Q: A proline juts from a loop beside the helices of our target, 60S ribosomal protein L38, and an antibody Fv is modelled against that surface.

The target sequence is: MNIFYDKFNNLKPKQVQDIKNFLEITRRKDAKSACIKKNADHTKFKIRCSRYLYTLVVKDAKKATKLRESFPPALVVKEI

The starting design is: VH: QITLKESGPTLVKPTQTLTLTCTFSGFSDDDAVLKASWIRQPPGKALEWLASILPFDLKFYNPSLKSRLTVTKDTSKNQVVLTMTNMDPVDTATYYCARMQGGYFGYWGQGTLVTVSS VL: DIQMTQSPSSLSTSVGDRVTITCRASQDISTLLAWYQQKPGKAPKLLIYDGSKLQSGVASRFSGSGSGTDFTFTISSLQPEDVATYFCQQYYDIPPTFGQGTKLEIK

Predicted complex (target, then binder):
Amino acid sequence: MNIFYDKFNNLKPKQVQDIKNFLEITRRKDAKSACIKKNADHTKFKIRCSRYLYTLVVKDAKKATKLRESFPPALVVKEI
Amino acid sequence: QITLKESGPTLVKPTQTLTLTCTFSGFSDDDAVLKASWIRQPPGKALEWLASILPFDLKFYNPSLKSRLTVTKDTSKNQVVLTMTNMDPVDTATYYCARMQGGYFGYWGQGTLVTVSS
Amino acid sequence: DIQMTQSPSSLSTSVGDRVTITCRASQDISTLLAWYQQKPGKAPKLLIYDGSKLQSGVASRFSGSGSGTDFTFTISSLQPEDVATYFCQQYYDIPPTFGQGTKLEIK
Repeated sequence: MNIFYDKFNNLKPKQVQDIKNFLEITRRKDAKSACIKKNADHTKFKIRCSRYLYTLVVKDAKKATKLRESFPPALVVKEI
Repeated sequence: QITLKESGPTLVKPTQTLTLTCTFSGFSDDDAVLKASWIRQPPGKALEWLASILPFDLKFYNPSLKSRLTVTKDTSKNQVVLTMTNMDPVDTATYYCARMQGGYFGYWGQGTLVTVSS
Repeated sequence: DIQMTQSPSSLSTSVGDRVTITCRASQDISTLLAWYQQKPGKAPKLLIYDGSKLQSGVASRFSGSGSGTDFTFTISSLQPEDVATYFCQQYYDIPPTFGQGTKLEIK
């Protein structure tokens, strides 16, 4: 990985606690992309914006599915 | 089997507030499953989206009508309610509720014609 | 707001003919476009989403193509029951907006 790209892609993380607030962030004009990682006991969501990488951890698999389904259609989502 | 049904007045006088209810059937889930939208169609004209409610009580309104619209839901009754203030004859339309799939509408109610007239 | 313009406004053709309707967006909407059928006095019925994907239970004679700003809806062989108004809808940005419709009739 090019160090220059790493610096531009490594935004300052900002943890979000509220699912509704996180969903509102997905609809901001500066929301560039999202990344979703499913683990055994939780799902981790990340939203890349202009200044911050907003993060949310969802332990309830049903809520994680509903959150994913509620993302705006134009938002680029990568699932890992 | 998912079904949607609009209910409310069919005749409203100018300046009055319209309240429409959409009742969902065939759902077994709570608030997070209901993805309701209100869409209207004036006679012979294009459809116009009014408002949507998403899981986690996230709400969106058509910016041109936002000051006149309120959408709420009652998960215990499987109902979504649209309130539209200061009705005018130009608001005469068939009002539909629909279930949103991402950003398009896969399930629609039958619609209810609301006439705004003195 | 993203404006959706359909062509033609109306179309009269024969059973068995191929029907083509176009929809143009005022800006790039990727593939985030749906097509609906609406018969008089009825609610719209979803036919196509994501520009080209056929909704479950919809006849295979219906198809869609395009991306960006230009989209095409096709009925490969017109049937009597296809008499309706057809319209597109973008869902790239809020507010979602609809085309004015194309009224399809049989000669």

How do they meet?

A: Heavy Phe56 lies against target Ile19, Lys20, Leu23, Lys66 and Leu67, and its CDR-H2 neighbors also meet the helices. The light chain covers that proline, Pro73, and Ala74. Binder residues are marked heavy or light, and numbering is sequential along each chain. Every structure here, like every gain, loss or unchanged result, is a computed estimate rather than a measurement.

Q: The first variant takes heavy Leu58 to Glu. In CDR-H2, the leucine rests on target Leu23 and Glu24. What happens?

A: The mutation is predicted to diminish binding sharply. No reliable pose emerges, so the new contacts are unknown. A carboxylate is probably a poor cover for Leu23, and Glu24 may repel it.

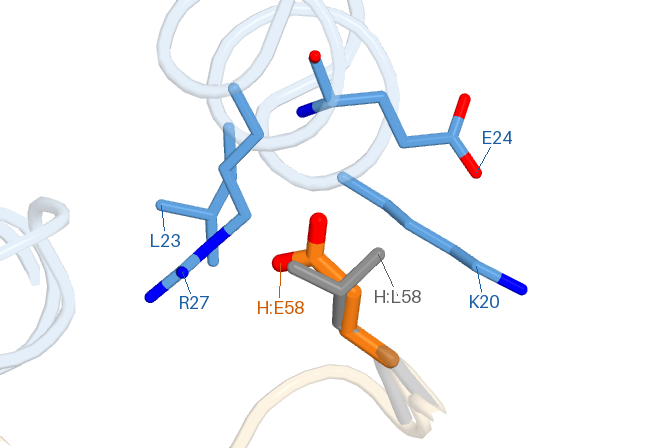
Heavy Leu58 to Glu, overlaid on the earlier pose, with the old side chain gray, the new one orange, and target Lys20, Leu23, Glu24 and Arg27 blue. Only one of the repeated predictions is pictured each time, with dashes for its possible hydrogen bonds; the description keeps to bonds found in a majority of the models.

Q: Next door, heavy Asp57 hydrogen-bonds through its backbone to target Lys20. What about Asp57 to Ser?

A: Predicted binding is essentially unchanged, and Asp stays. Serine only grazes Lys20, suggesting that the acidic side chain contributes little.

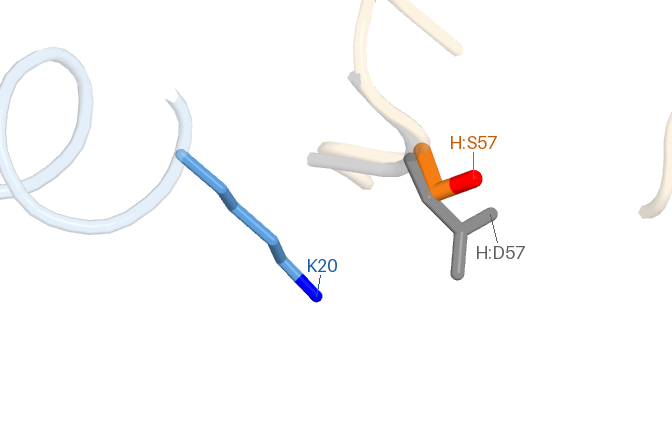
Heavy Asp57 to Ser beside target Lys20.

Q: And heavy Leu58 to Lys, replacing the contact with target Leu23 and Glu24?

A: It is strongly disfavored by the calculation, with no dependable pose. Lysine could in principle pair with Glu24, but placing a charge against nonpolar Leu23 probably costs more.

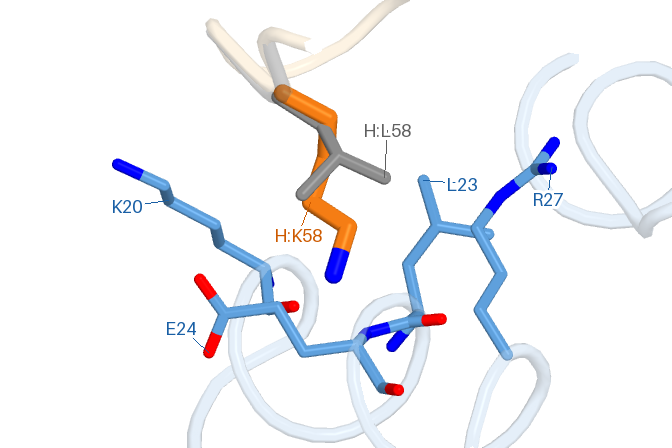
Heavy Leu58 to Lys, overlaid on the earlier pose, near target Leu23 and Glu24.

Q: Light Ser30, in CDR-L1, has no consistent contact with the target. How does Ser30 to Arg fare?

A: It is predicted to boost binding and becomes the current lead. Arginine lies against target Ala74 and hydrogen-bonds to its backbone, although those contacts alone do not establish the cause of the gain.

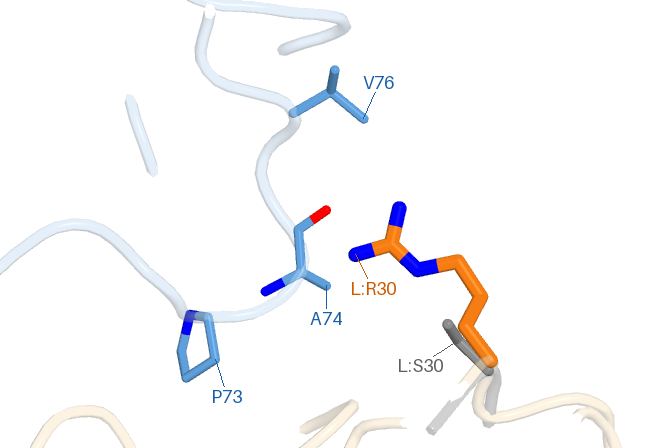
Light Ser30 to Arg near target Pro73, Ala74 and Val76.

Q: Heavy Lys35, in CDR-H1, leans on target Glu69 and forms a salt bridge with it. What does Lys35 to Leu do?

A: The variant comes out level with the current lead, so Lys remains. Leucine scarcely reaches Glu69. The bridge seems to offer little net benefit, perhaps because both charges must shed water to pair.

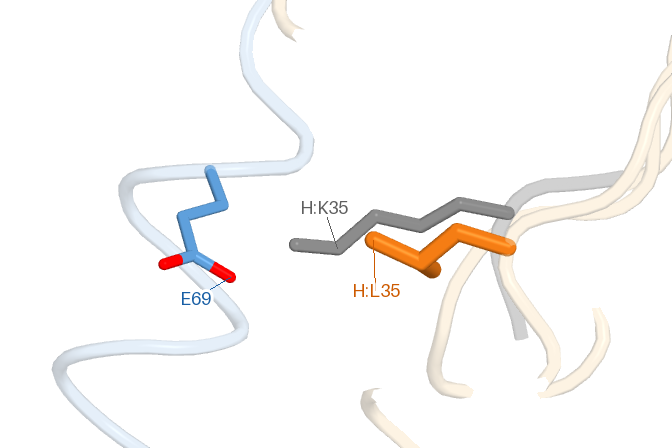
Heavy Lys35 to Leu beside target Glu69.

Q: In the current lead, heavy Leu58 sits on target Leu23. What follows from Leu58 to Arg?

A: That variant is far inferior by the score and cannot be placed with confidence. Glu, Lys and Arg together suggest that this spot rejects charge of either sign.

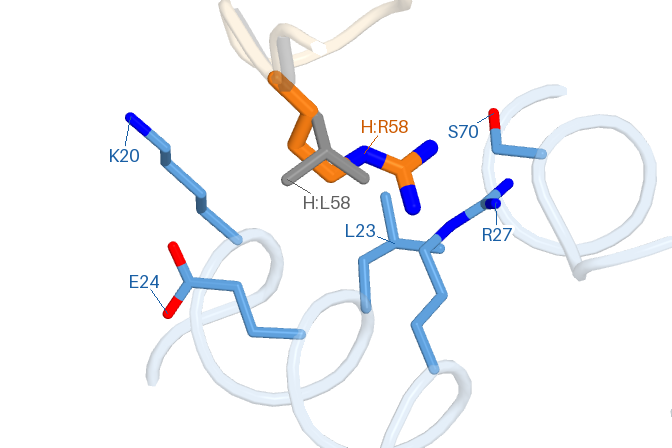
Heavy Leu58 to Arg, overlaid on the earlier pose, near target Leu23, Glu24 and Arg27.

Q: Light Leu32, in CDR-L1, nestles against target Pro73 and Ala74. What about Leu32 to Tyr?

A: The calculation heavily disfavors it, and Leu stays. Without a trustworthy pose the reason is uncertain, but the larger ring may not fit against this loop, which proline stiffens.

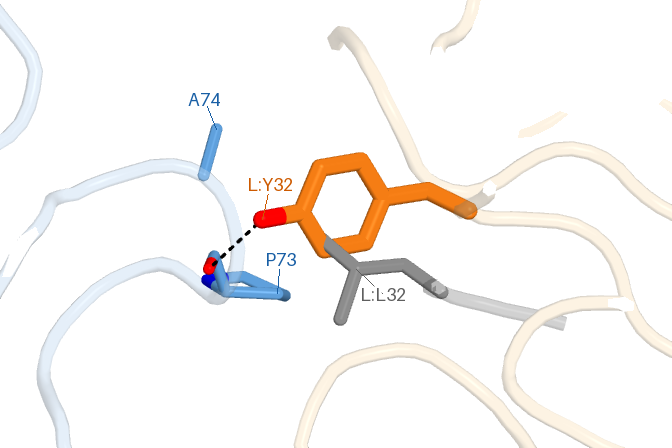
Light Leu32 to Tyr at target Pro73 and Ala74.

Q: Light Arg30 touches target Ala74 and bonds to its backbone. How does Arg30 to Lys compare?

A: The two are about equal by the score, and Arg is retained. Lysine makes no lasting contact, while heavy Leu58 gains contact with target Glu24 and heavy Phe56 loses target Leu23. The bond to Ala74 appears dispensable.

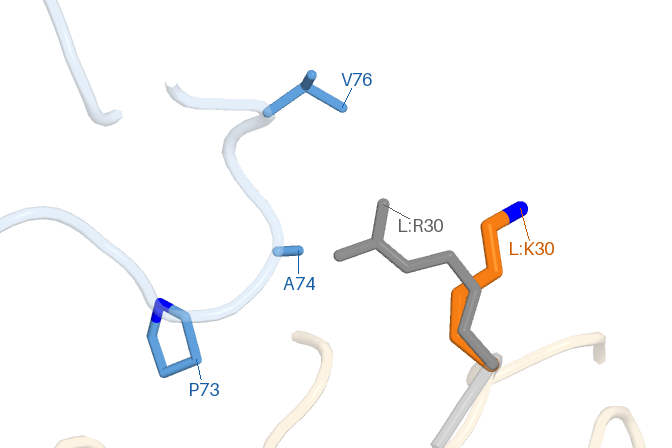
Light Arg30 to Lys near target Pro73, Ala74 and Val76.

Q: Heavy Leu34, in CDR-H1, has no stable partner on the target. What comes of Leu34 to Trp?

A: Predicted binding hardly moves, so the current lead stands. Tryptophan finds no partner either, and its extra surface presumably goes unused.

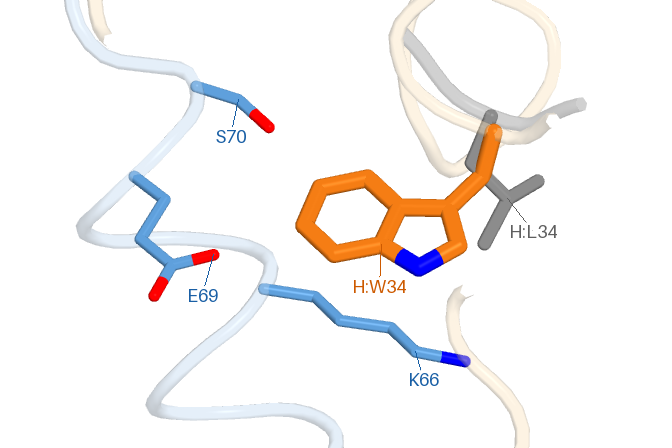
Heavy Leu34 to Trp, with target Lys66, Glu69 and Ser70.

Q: The next variant combines heavy Pro55 to His, in CDR-H2, with heavy Gly102 to Ser, in CDR-H3. The proline rests on target Lys66, and the glycine brushes target Pro73. What is the result?

A: The pair is favored by the calculation, and both mutations enter the current lead. Histidine keeps the Lys66 contact and adds a hydrogen bond to target Glu69, while serine still only brushes Pro73. Heavy Leu54 settles onto target Ser70, and heavy Lys35 trades its salt bridge for a hydrogen bond to the Glu69 backbone. A closer fit along this helix may be responsible, but neither mutation can take sole credit.

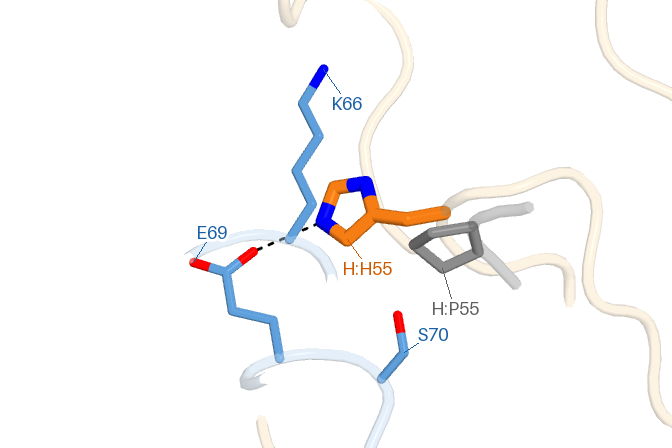
Heavy Pro55 to His beside target Lys66, Glu69 and Ser70.

Q: With heavy His55 on target Lys66 and bonded to Glu69, what does His55 to Asn do?

A: It is predicted to diminish binding. Asparagine still touches Lys66, but bonds to that residue's backbone instead of to Glu69. Heavy Lys35 reverts to its salt bridge, and heavy Leu54 leaves target Ser70, so histidine may support the surrounding arrangement.

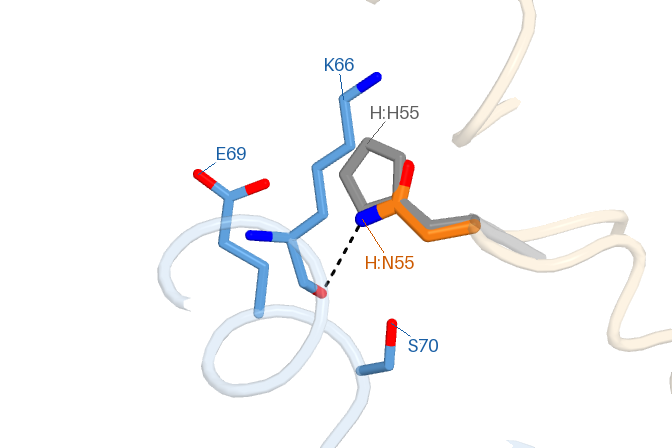
Heavy His55 to Asn beside target Lys66, Glu69 and Ser70.

Q: What about light Arg30 to Val, given arginine's contact and hydrogen bond with target Ala74?

A: The calculation has no real preference, and Arg stays. Valine does not steadily engage the target. Since both Lys and Val match Arg without holding Ala74, the contacts do not explain its advantage over Ser.

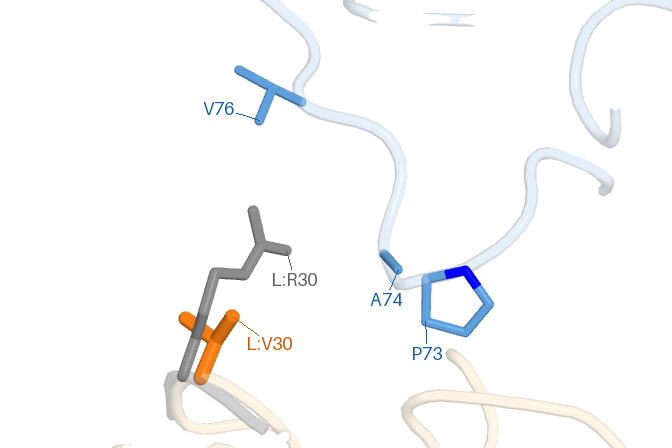
Light Arg30 to Val near target Pro73, Ala74 and Val76.

Q: And heavy His55 to Trp, where histidine meets target Lys66 and Glu69?

A: This variant is inferior by the score, so His is kept. Tryptophan preserves both the Lys66 contact and the Glu69 hydrogen bond. Yet, as with Asn, heavy Leu54 loses target Ser70 and heavy Lys35 swaps its backbone bond for the salt bridge. Histidine's size and shape probably matter beyond its own hydrogen bond.

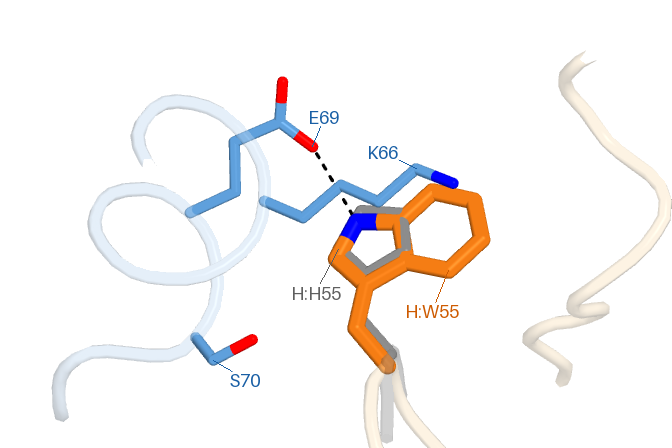
Heavy His55 to Trp beside target Lys66, Glu69 and Ser70.

Q: Heavy Phe60, in CDR-H2, lies against target Arg27. How does Phe60 to Glu turn out?

A: It is superior by the score and joins the current lead. Glutamate forms a salt bridge with Arg27, and the backbone of heavy Asp57 regains its hydrogen bond to target Lys20. A complementary charge seems to suit this arginine better than an aromatic face does.

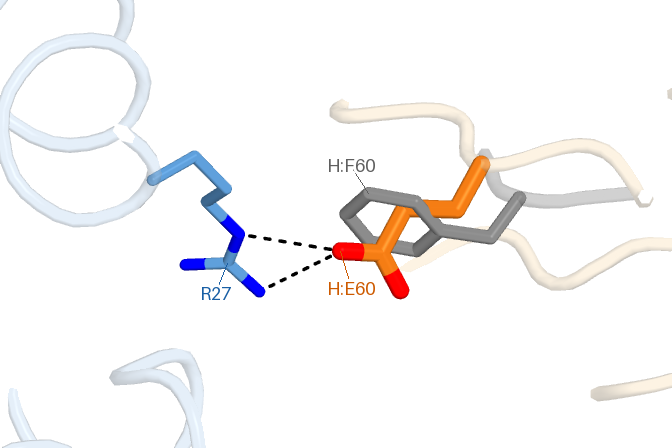
Heavy Phe60 to Glu beside target Arg27.

Q: Heavy Asp29, in CDR-H1, makes no persistent target contact. What about Asp29 to Tyr?

A: The predicted effect is neutral, and the mutation is not carried forward. Tyrosine is similarly unengaged, so the position probably lies outside the working interface.

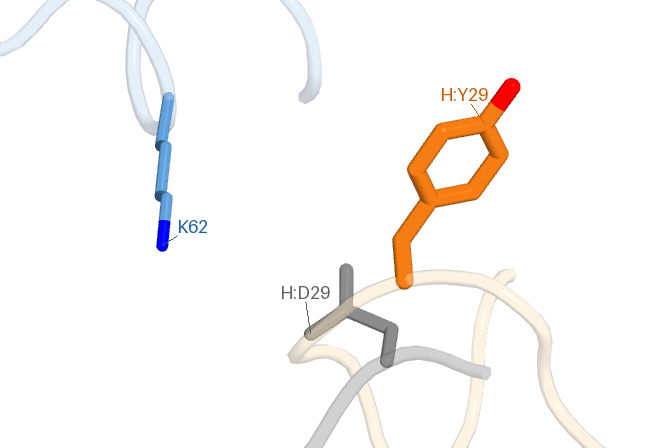
Heavy Asp29 to Tyr, with target Lys62.

Q: Its neighbor, heavy Asp30, forms a salt bridge with target Lys62. What happens with Asp30 to Gln?

A: It roughly ties with the current lead, which keeps Asp. Glutamine loses the bridge and finds no regular contact in its place. This peripheral charge pair may be worth little when water competes for it.

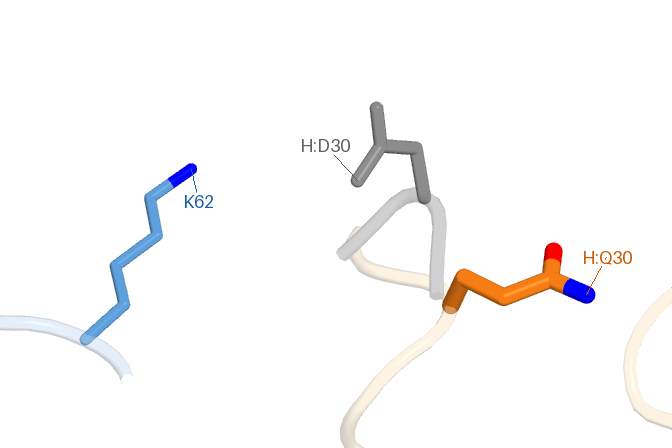
Heavy Asp30 to Gln, with target Lys62.

Q: Heavy Leu58 now touches target Leu23 and Arg27. What does Leu58 to Phe bring?

A: The mutation is predicted to boost binding, giving a new current lead. The ring spans target Leu23, Glu24 and Arg27, although heavy Phe56 loses Leu23 and heavy Asp57 loses its bond to target Lys20. Broader nonpolar coverage of the leucine and the carbon stems of its charged neighbors plausibly outweighs those losses.

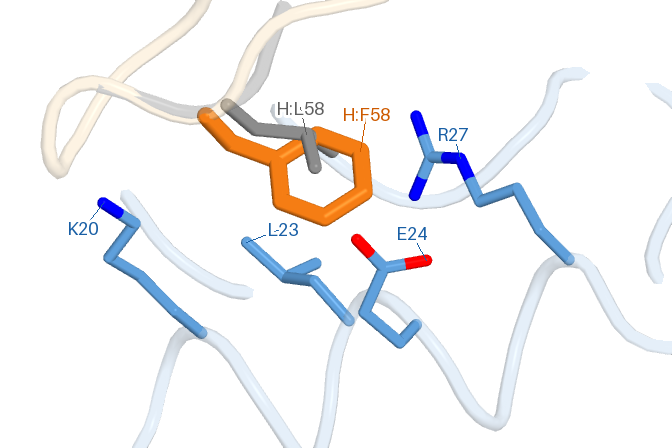
Heavy Leu58 to Phe among target Lys20, Leu23, Glu24 and Arg27.

Q: With that ring across target Leu23, Glu24 and Arg27, how does heavy Phe58 to Thr compare?

A: It is disfavored by the calculation, and Phe stays. Threonine barely reaches Leu23 and is probably too small and polar to cover the patch. Heavy Asp30 regains a salt bridge with target Lys62, which evidently does not compensate.

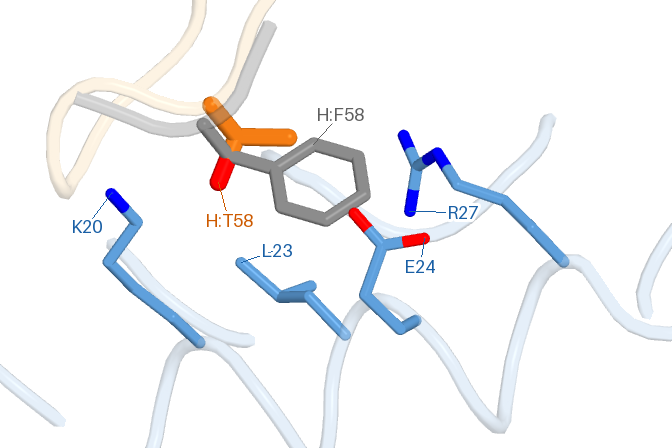
Heavy Phe58 to Thr among target Lys20, Leu23, Glu24 and Arg27.

Q: Which design is best overall?

A: It carries light Ser30 to Arg together with heavy Pro55 to His, Leu58 to Phe, Phe60 to Glu and Gly102 to Ser. It is far superior to the start by the score, and its interface is predicted with confidence.

Its sequence is: VH: QITLKESGPTLVKPTQTLTLTCTFSGFSDDDAVLKASWIRQPPGKALEWLASILHFDFKEYNPSLKSRLTVTKDTSKNQVVLTMTNMDPVDTATYYCARMQSGYFGYWGQGTLVTVSS VL: DIQMTQSPSSLSTSVGDRVTITCRASQDIRTLLAWYQQKPGKAPKLLIYDGSKLQSGVASRFSGSGSGTDFTFTISSLQPEDVATYFCQQYYDIPPTFGQGTKLEIK

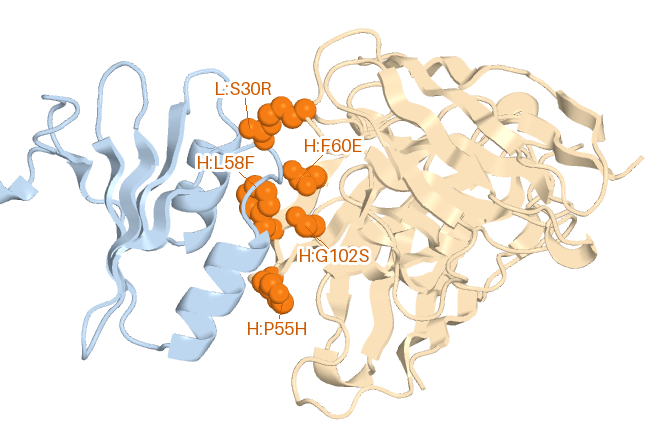
The whole final complex, with the target pale blue, the binder pale orange, and side chains that differ from the start as orange spheres.

Q: So what does this target want from a binder?

A: The predictions favor a CDR-H2 fitted closely to the helices. That means a large nonpolar side chain at heavy 58 over target Leu23, with Phe the best tried, and an acid at heavy 60 facing target Arg27. At heavy 55, against target Lys66 and Glu69, His is preferred to Asn or Trp. On the target's Pro73 and Ala74 loop, light 32 does far better as Leu than as Tyr, while light 30 accepts Arg, Lys or Val.

The modelled interface also includes heavy Phe56 on target Ile19, Lys63, Lys66 and Leu67, and light Tyr91 and Tyr92 on the proline loop. Salt bridges join heavy Asp31 to target Lys66 and light Asp93 to target Lys29. No variant tests these binder positions.

The calculations argue against charge or a small polar residue at heavy 58, and against oversized rings at heavy 55 and light 32. They offer little reward for adding bulk at heavy 29 or 34, or for the salt bridges at heavy 30 and 35.